# Side-chain replacements in a nanobody against a DNA methyltransferase domain

The target is a methylated-DNA-[protein]-cysteine S-methyltransferase DNA binding domain-containing protein from Actinomycetes.

Target sequence: MELPDHADAVLSVVESIPPGRVMSYGAIADVVRAQGGVASARSVGTVMARYGGMVCWYRVVNSVGRTPLGHELRARALLAAEGVPFRGDRVDMRAAAWYPED

Starting nanobody, numbered sequentially like the target: EVQLAESGGGLVEPGGSLRLSCAASGRIKEILLMGWGRQAPGKQRELVATIKENGIISYVDSVKGRFTISRDNAKNTVYLQMNSLKPEDTAVYYCNAAFVDLSGRHGVSWGQGTQVTVSS

The predicted pose of the binder on its target:
Amino acid sequence: MELPDHADAVLSVVESIPPGRVMSYGAIADVVRAQGGVASARSVGTVMARYGGMVCWYRVVNSVGRTPLGHELRARALLAAEGVPFRGDRVDMRAAAWYPED
Amino acid sequence: EVQLAESGGGLVEPGGSLRLSCAASGRIKEILLMGWGRQAPGKQRELVATIKENGIISYVDSVKGRFTISRDNAKNTVYLQMNSLKPEDTAVYYCNAAFVDLSGRHGVSWGQGTQVTVSS
Repeated sequence: MELPDHADAVLSVVESIPPGRVMSYGAIADVVRAQGGVASARSVGTVMARYGGMVCWYRVVNSVGRTPLGHELRARALLAAEGVPFRGDRVDMRAAAWYPED
Repeated sequence: EVQLAESGGGLVEPGGSLRLSCAASGRIKEILLMGWGRQAPGKQRELVATIKENGIISYVDSVKGRFTISRDNAKNTVYLQMNSLKPEDTAVYYCNAAFVDLSGRHGVSWGQGTQVTVSS
């Protein structure tokens, strides 16, 4: 199945996130825009909702470290297995947030 | 309630190879991810490699091209083929799994570890 160009750009950024690290929806949008694309935190969220099963979707969180809505327990188990630290029910973004070089 | 059993560690010269195995057993409804971490003396445990239930694999940069993770879903077993071993790979290697148990609870288990020593 061919992906729309926007979805492919978003998923490619998600695929670059190393194990044990996370990115926010907004940070992913920033990377897509820096590559010449059009993106927002909301449009990244839409791509993740529709196509996230193709990537390590649990590595995408909001800016304050909340795991994906409706999948919180599953995401927490997956992130914990990757050694991602939590503060309460949120990812510790100071420790785990990642941004690609370039 | 999910148990992990590692094997395959040992002493090897630099440049050598080892293959680690880890089997999950217990009251498992679903394995979400299996993987390997390691802890060198005096250091924190670090991730090495993961494989999701759908086959998506991730490696940390320090082992890319040298280590290969694989699994046998029928046996709930994960393997780590470690090639081109270096002294800095010396560590206790721990298997892990993220799972859903038969009661529907989500969890993570770690094994007891297997020692890998790379010595010149």

All structures and binding effects described here are computed, and none comes from a measurement.

## 1. L102T/H106Y

After L102T/H106Y in CDR3, the binder is predicted to hold the target more tightly than the starting design does. H106 lies against target L73 and R74, and the longer tyrosine keeps both while reaching target A77. Position 102 makes no lasting contact as either residue. The added packing is a plausible cause, though the replacements are not tested separately. This variant becomes the template.

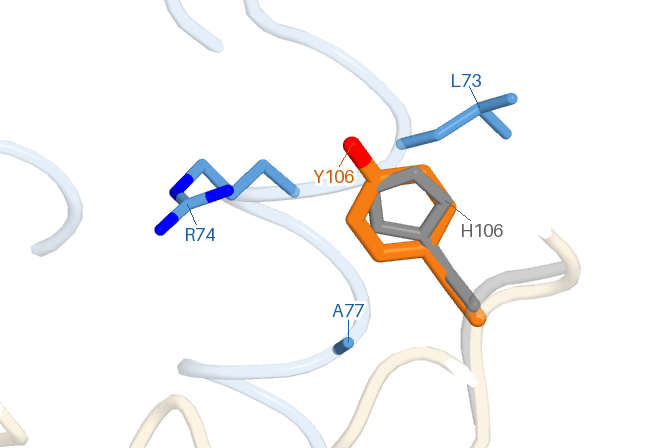
H106Y beside target L73, R74 and A77, with the old side chain gray, the new one orange and the target's residues blue. In every panel, a dashed line is a polar contact in that particular model; the discussion ignores those that don't recur across predictions.

## 2. L32Y

One would expect the L32Y variant to bind far more weakly than the template. In CDR1, L32 rests on target R74 and L78. With tyrosine the nanobody docks differently, and Y32 lies against target R42 and hydrogen-bonds to its backbone. Since the whole pose changes, this says little about how tyrosine would fit the original site.

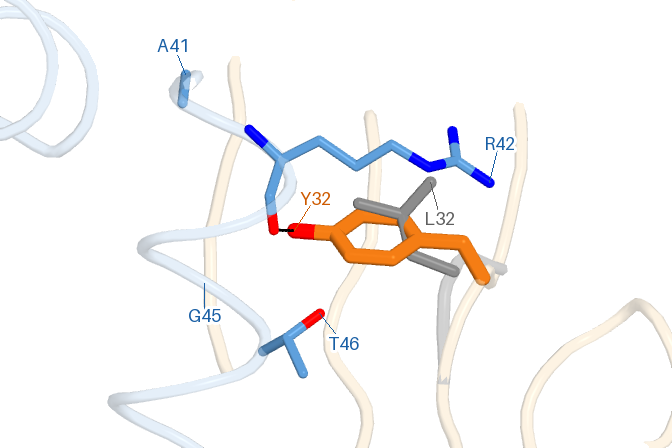
L32Y near target A41, R42, G45 and T46, with the old binder laid onto the new pose.

## 3. Y106E

Under Y106E, predicted affinity goes down. Glutamate touches the same target residues as tyrosine, L73, R74 and A77, but forms no salt bridge with the arginine. I infer that this largely nonpolar patch prefers a broad ring to a carboxylate, which is costly to withdraw from water. Y106 stays.

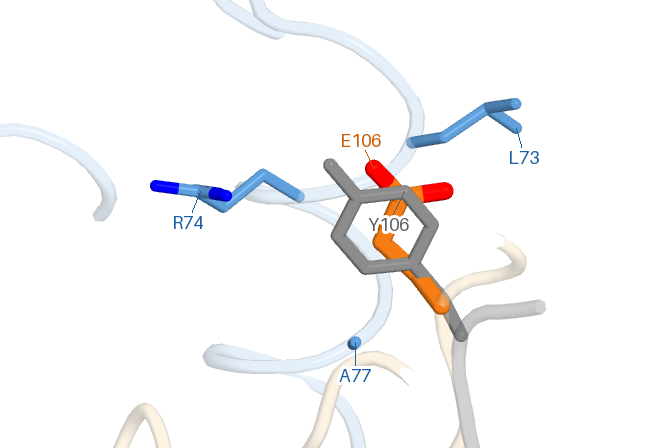
Y106E against target L73, R74 and A77.

## 4. S58E/A98F

With S58E/A98F, the modelled hold on the target is much looser than the template's, and no reliable pose emerges. S58 in CDR2 normally touches target P19 and hydrogen-bonds to target R59, while A98 in CDR3 sits against target A77. Both replacements add bulk where a small residue meets the target, so either could be responsible.

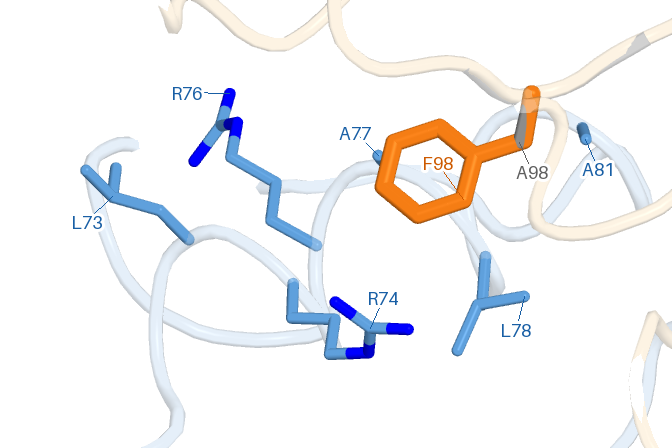
A98F near target R74, A77, L78 and A81, with the variant laid onto the earlier design's pose.

## 5. N54S/A98S

The N54S/A98S variant is expected to bind far more weakly than the template, again without a dependable pose. N54 in CDR2 hydrogen-bonds to the backbone of target G53, which a shorter serine may not reach. Serine at binder position 98 would bring a hydroxyl up to the methyl group of target A77. The two effects cannot be separated.

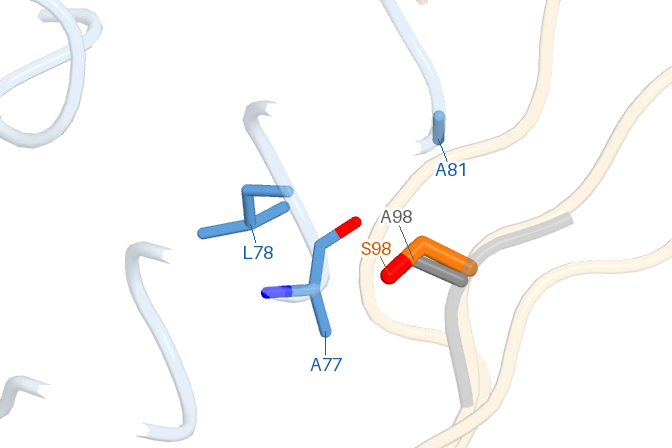
A98S near target A77, L78 and A81.

## 6. L32G

Under L32G, computed affinity falls sharply, and the binder finds no convincing placement. Glycine removes the side chain that covers target R74 and L78 and makes the CDR1 backbone more flexible. The position probably needs enough nonpolar bulk to cover that surface, so the template keeps leucine.

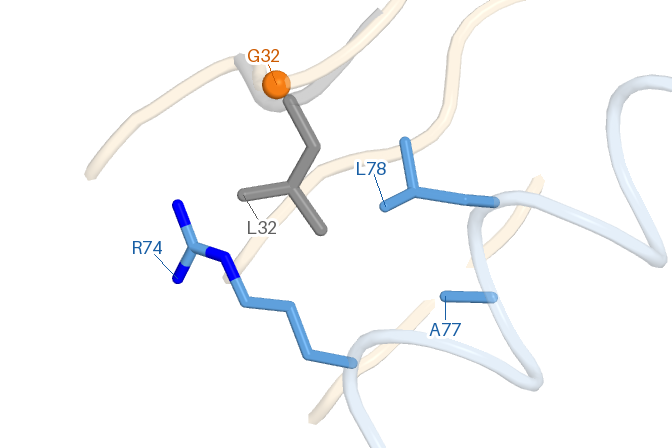
L32G near target R74, A77 and L78, with the variant laid onto the earlier design's pose.

## 7. K52L

After K52L in CDR2, the binder is predicted to grip the target more tightly than the template does. Both lysine and leucine pack against target Y58. Leucine likely suits that aromatic neighbor better because it offers a hydrocarbon surface without bringing a charge into the interface. The template now carries L52.

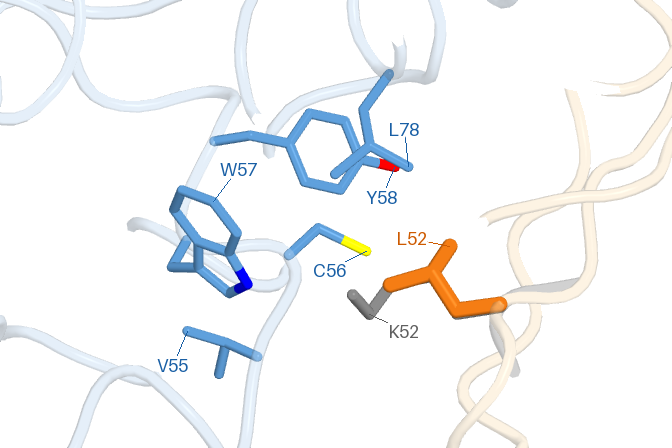
K52L among target V55, C56, W57, Y58 and L78.

## 8. E30W/S58V

One would expect E30W/S58V to bind much more weakly than the template. E30 in CDR1 forms a salt bridge with target R74, which tryptophan only grazes. Valine at binder position 58 still meets target P19 but has no hydroxyl to bond with target R59. Two polar interactions go at once, and their shares of the loss are unknown.

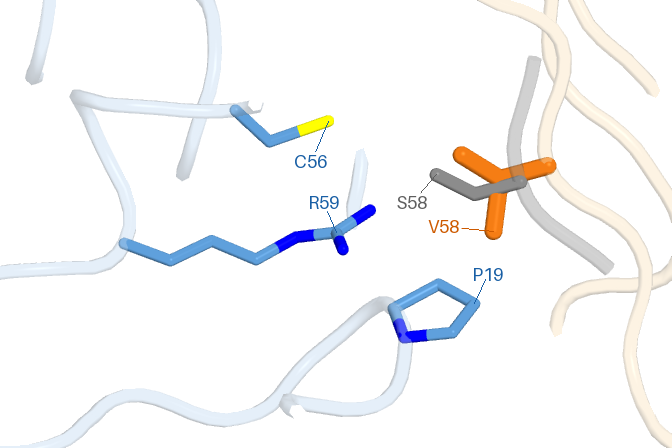
S58V beside target P19, C56 and R59.

## 9. K29S

Under K29S, predicted affinity holds steady. This CDR1 position has no persistent contact with the target as lysine or serine, so its length and charge appear to matter little. With nothing gained, the template retains K29.

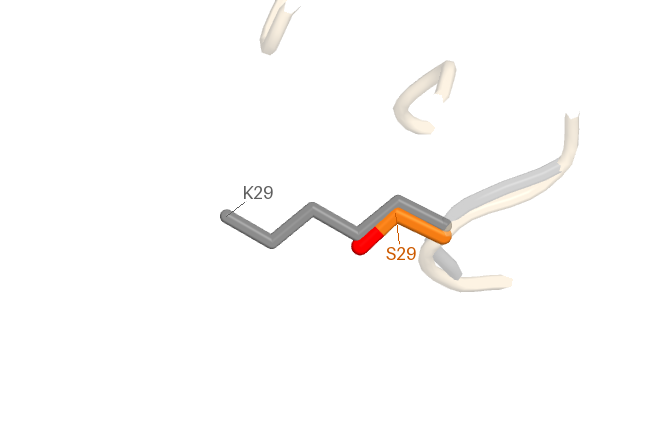
K29S, with no target residue close enough to be drawn.

## 10. V100I

After V100I in CDR3, the modelled binder holds on about as tightly as the template. Valine makes no regular contact, whereas the slightly longer isoleucine brushes target R74. Meanwhile, binder L32 loses its packing against target L78. These small shifts bring no net benefit, and valine stays.

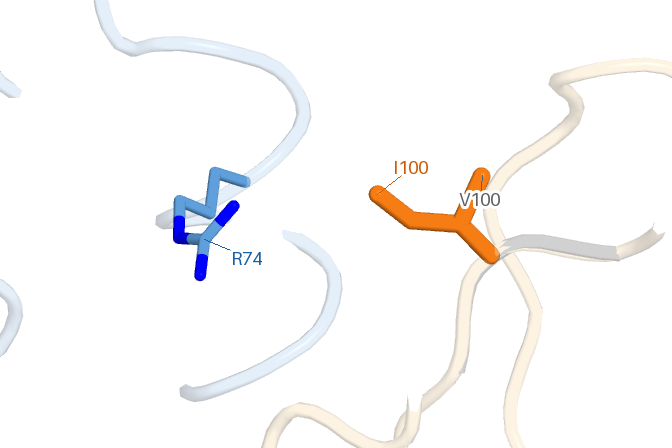
V100I near target R74.

## 11. V108A

The V108A variant is expected to bind about as well as the template. V108 in CDR3 spans target A77, A80 and A81, and alanine keeps only the last two. Elsewhere, binder T50 gains a hydrogen bond to target R59 and packing on target E82, and binder V60 reaches target P19. These may offset the lost contact, but the variant is not adopted.

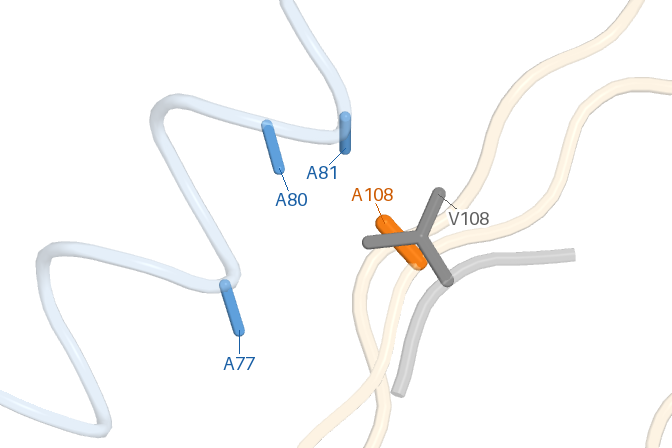
V108A facing target A77, A80 and A81.

## 12. E53Y

Under E53Y in CDR2, computed affinity is essentially unchanged. In this template, E53 forms a salt bridge with target R74, and tyrosine trades it for a hydrogen bond to target W57. Binder L52 also gains packing on target L78, as does binder I56 on target C56. The exchange looks roughly even, and E53 remains.

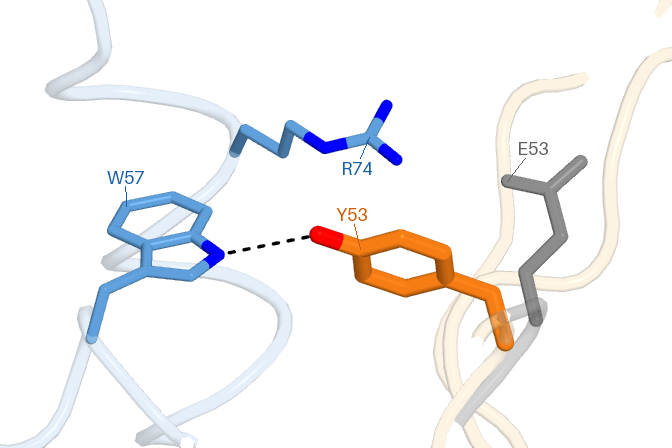
E53Y with target W57 and R74.

## 13. I56T

After I56T in CDR2, the binder is predicted to hold the target more loosely than the template does. Isoleucine packs against target V55, while threonine touches target C56 instead. Both side chains are beta-branched, but threonine is smaller and polar, so the likely cost is the lost hydrophobic pairing with valine.

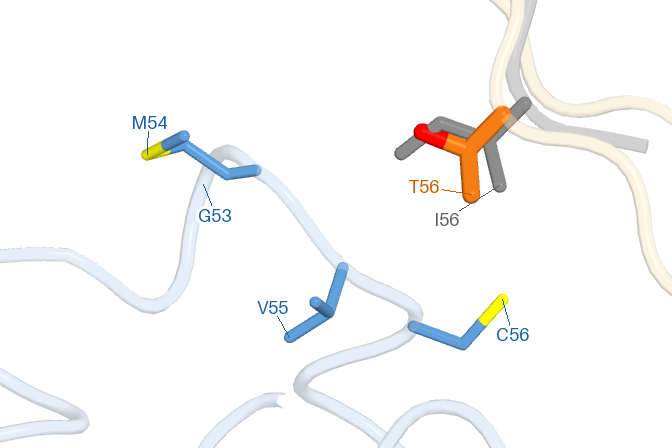
I56T beside target G53, M54, V55 and C56.

## 14. S58G/Y59R

One would expect S58G/Y59R to bind more weakly than the template. Glycine gives up the serine's packing on target P19 and its hydrogen bond to target R59, leaving only glancing contacts. Binder position 59, also in CDR2, skims target P19 as either tyrosine or arginine. The contacts point toward the missing serine, although the new arginine may contribute.

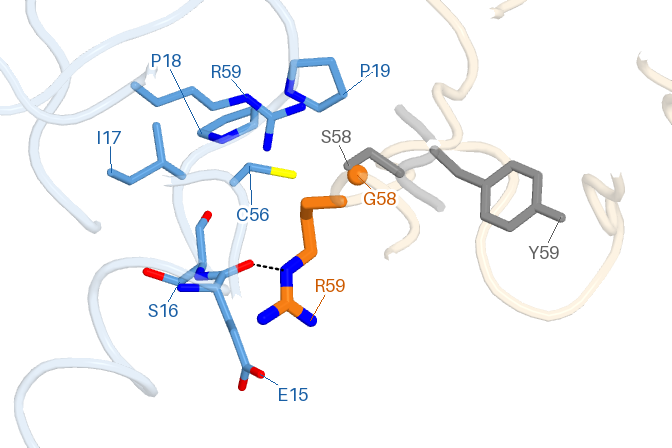
S58G/Y59R near target P18, P19, C56 and R59.

## 15. I57A

Under I57A, predicted affinity goes up. Neither residue at this CDR2 position makes sustained contact with the target, but binder T50 now packs against target E82. The smaller side chain may let the neighboring segment settle differently, though the contacts do not establish why it helps. A57 joins the template.

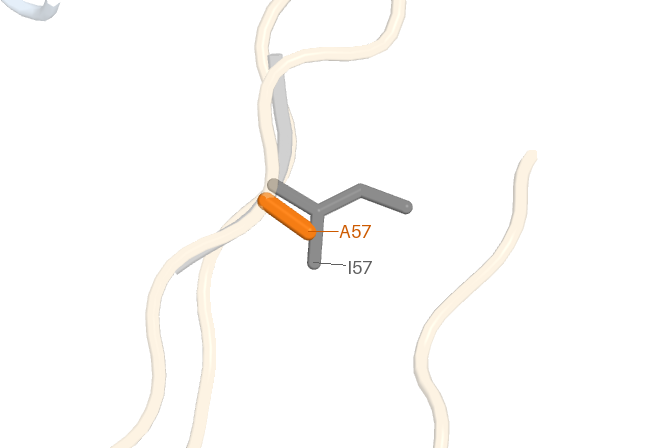
I57A, with no target residue close enough to be drawn.

## 16. L32Y

After L32Y on the present template, the predicted hold on the target is about as tight as before. Tyrosine takes over the leucine's packing on target R74 and L78, and binder A98 gains contact with L78. Binder E30 loses its salt bridge to target R74, and binder Y106 no longer packs on target A77. Leucine is retained.

The same replacement fared far worse in variant 2, before K52L and I57A. The site can evidently accommodate a ring, and those CDR2 changes may help the binder keep its pose.

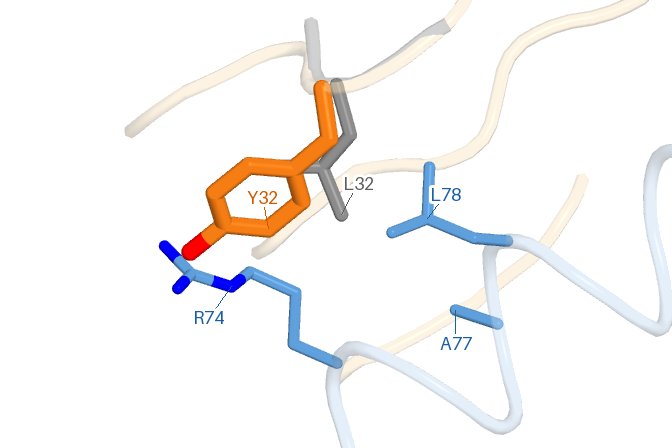
L32Y against target R74, A77 and L78.

## 17. G107Q

The G107Q variant is expected to bind about as tightly as the template. G107 in CDR3 lies just within reach of target A77, and glutamine makes no stable contact. The added side chain presumably points away from the interface, and the template keeps glycine.

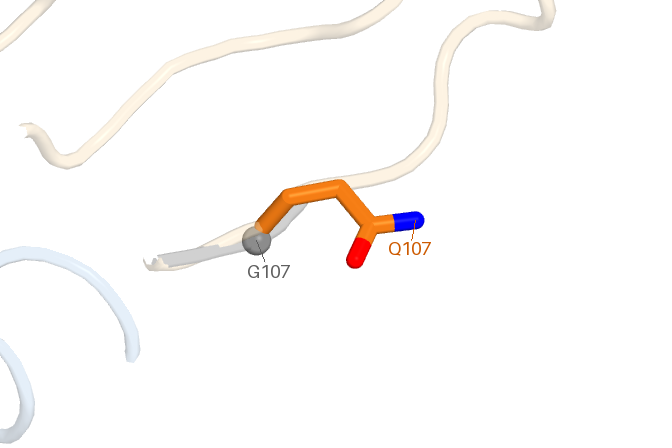
G107Q, with no target residue close enough to be drawn.

## 18. E30W/I56W

Under E30W/I56W, computed affinity drops. W30 gives up the salt bridge to target R74 and finds no other partner. W56 packs on target E15 and C56 in place of V55. Binder T50 gains a hydrogen bond to target R59 and binder A98 reaches target L78, but these apparently do not compensate. Either tryptophan could be at fault, although the loss of the V55 contact echoes I56T.

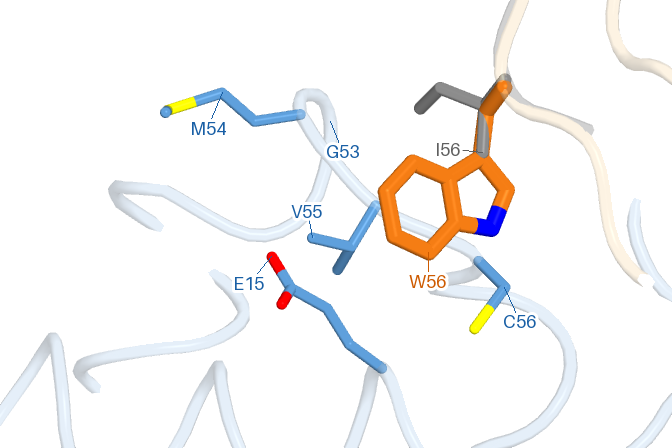
I56W near target E15, V55 and C56.

## 19. A98Y

After A98Y, the binder is predicted to hold on far more loosely than the template, with no trustworthy pose. Alanine sits directly against target A77, and there is probably no room for a ring between that helix and the nanobody. This single replacement suggests that A98F could have been enough to undo variant 4. Alanine stays.

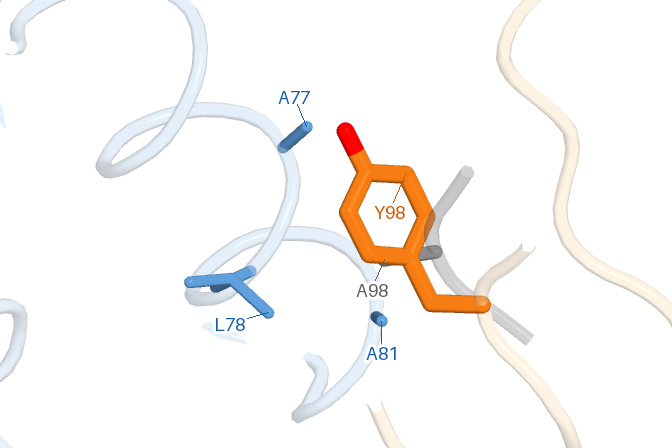
A98Y near target A77, L78 and A81.

## What this target asks of a binder

The best design is variant 15, which carries K52L/I57A/L102T/H106Y. It has a confidently modelled interface and is predicted to bind far better than the starting nanobody.

Final sequence: EVQLAESGGGLVEPGGSLRLSCAASGRIKEILLMGWGRQAPGKQRELVATILENGIASYVDSVKGRFTISRDNAKNTVYLQMNSLKPEDTAVYYCNAAFVDTSGRYGVSWGQGTQVTVSS

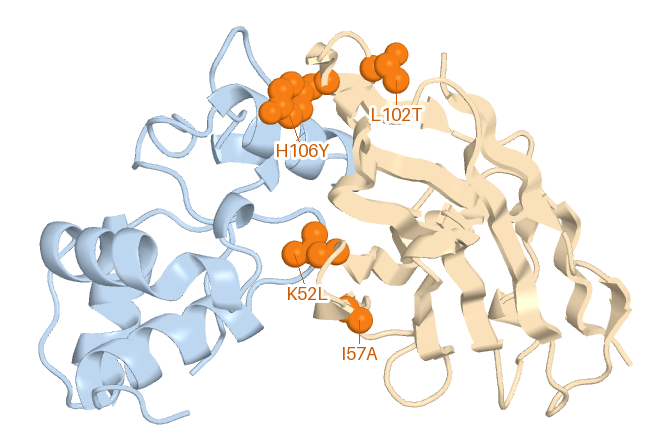
The final complex, with the target pale blue, the binder pale orange and the side chains that differ from the start shown as orange spheres.

Along the target helix from L73 to E82, the predictions favor close, mostly nonpolar packing. Binder position 106 does best with tyrosine over target L73, R74 and A77. Position 98 favors alanine, while position 108 accepts valine or alanine. Position 32 wants a substantial side chain over target R74 and L78, with leucine more dependable than tyrosine. Binder L33 and framework L47 add packing, and binder N96 hydrogen-bonds to the backbone of target A81, though none of these three is varied.

In CDR2, the predictions favor leucine at 52 against target C56 and Y58, isoleucine at 56 against target V55, and alanine at 57, away from the contact surface. Binder S58 is worth keeping for its contacts with target P19 and R59, as is binder E30 for its salt bridge to target R74. Both are replaced only alongside other residues, however, and variant 16 loses that bridge without evident cost.

The changes the predictions most clearly disfavor are a large ring at binder position 98, glycine at 32, glutamate at 106 and threonine at 56. The replacements tried at binder positions 29, 53, 100 and 107 make little predicted difference.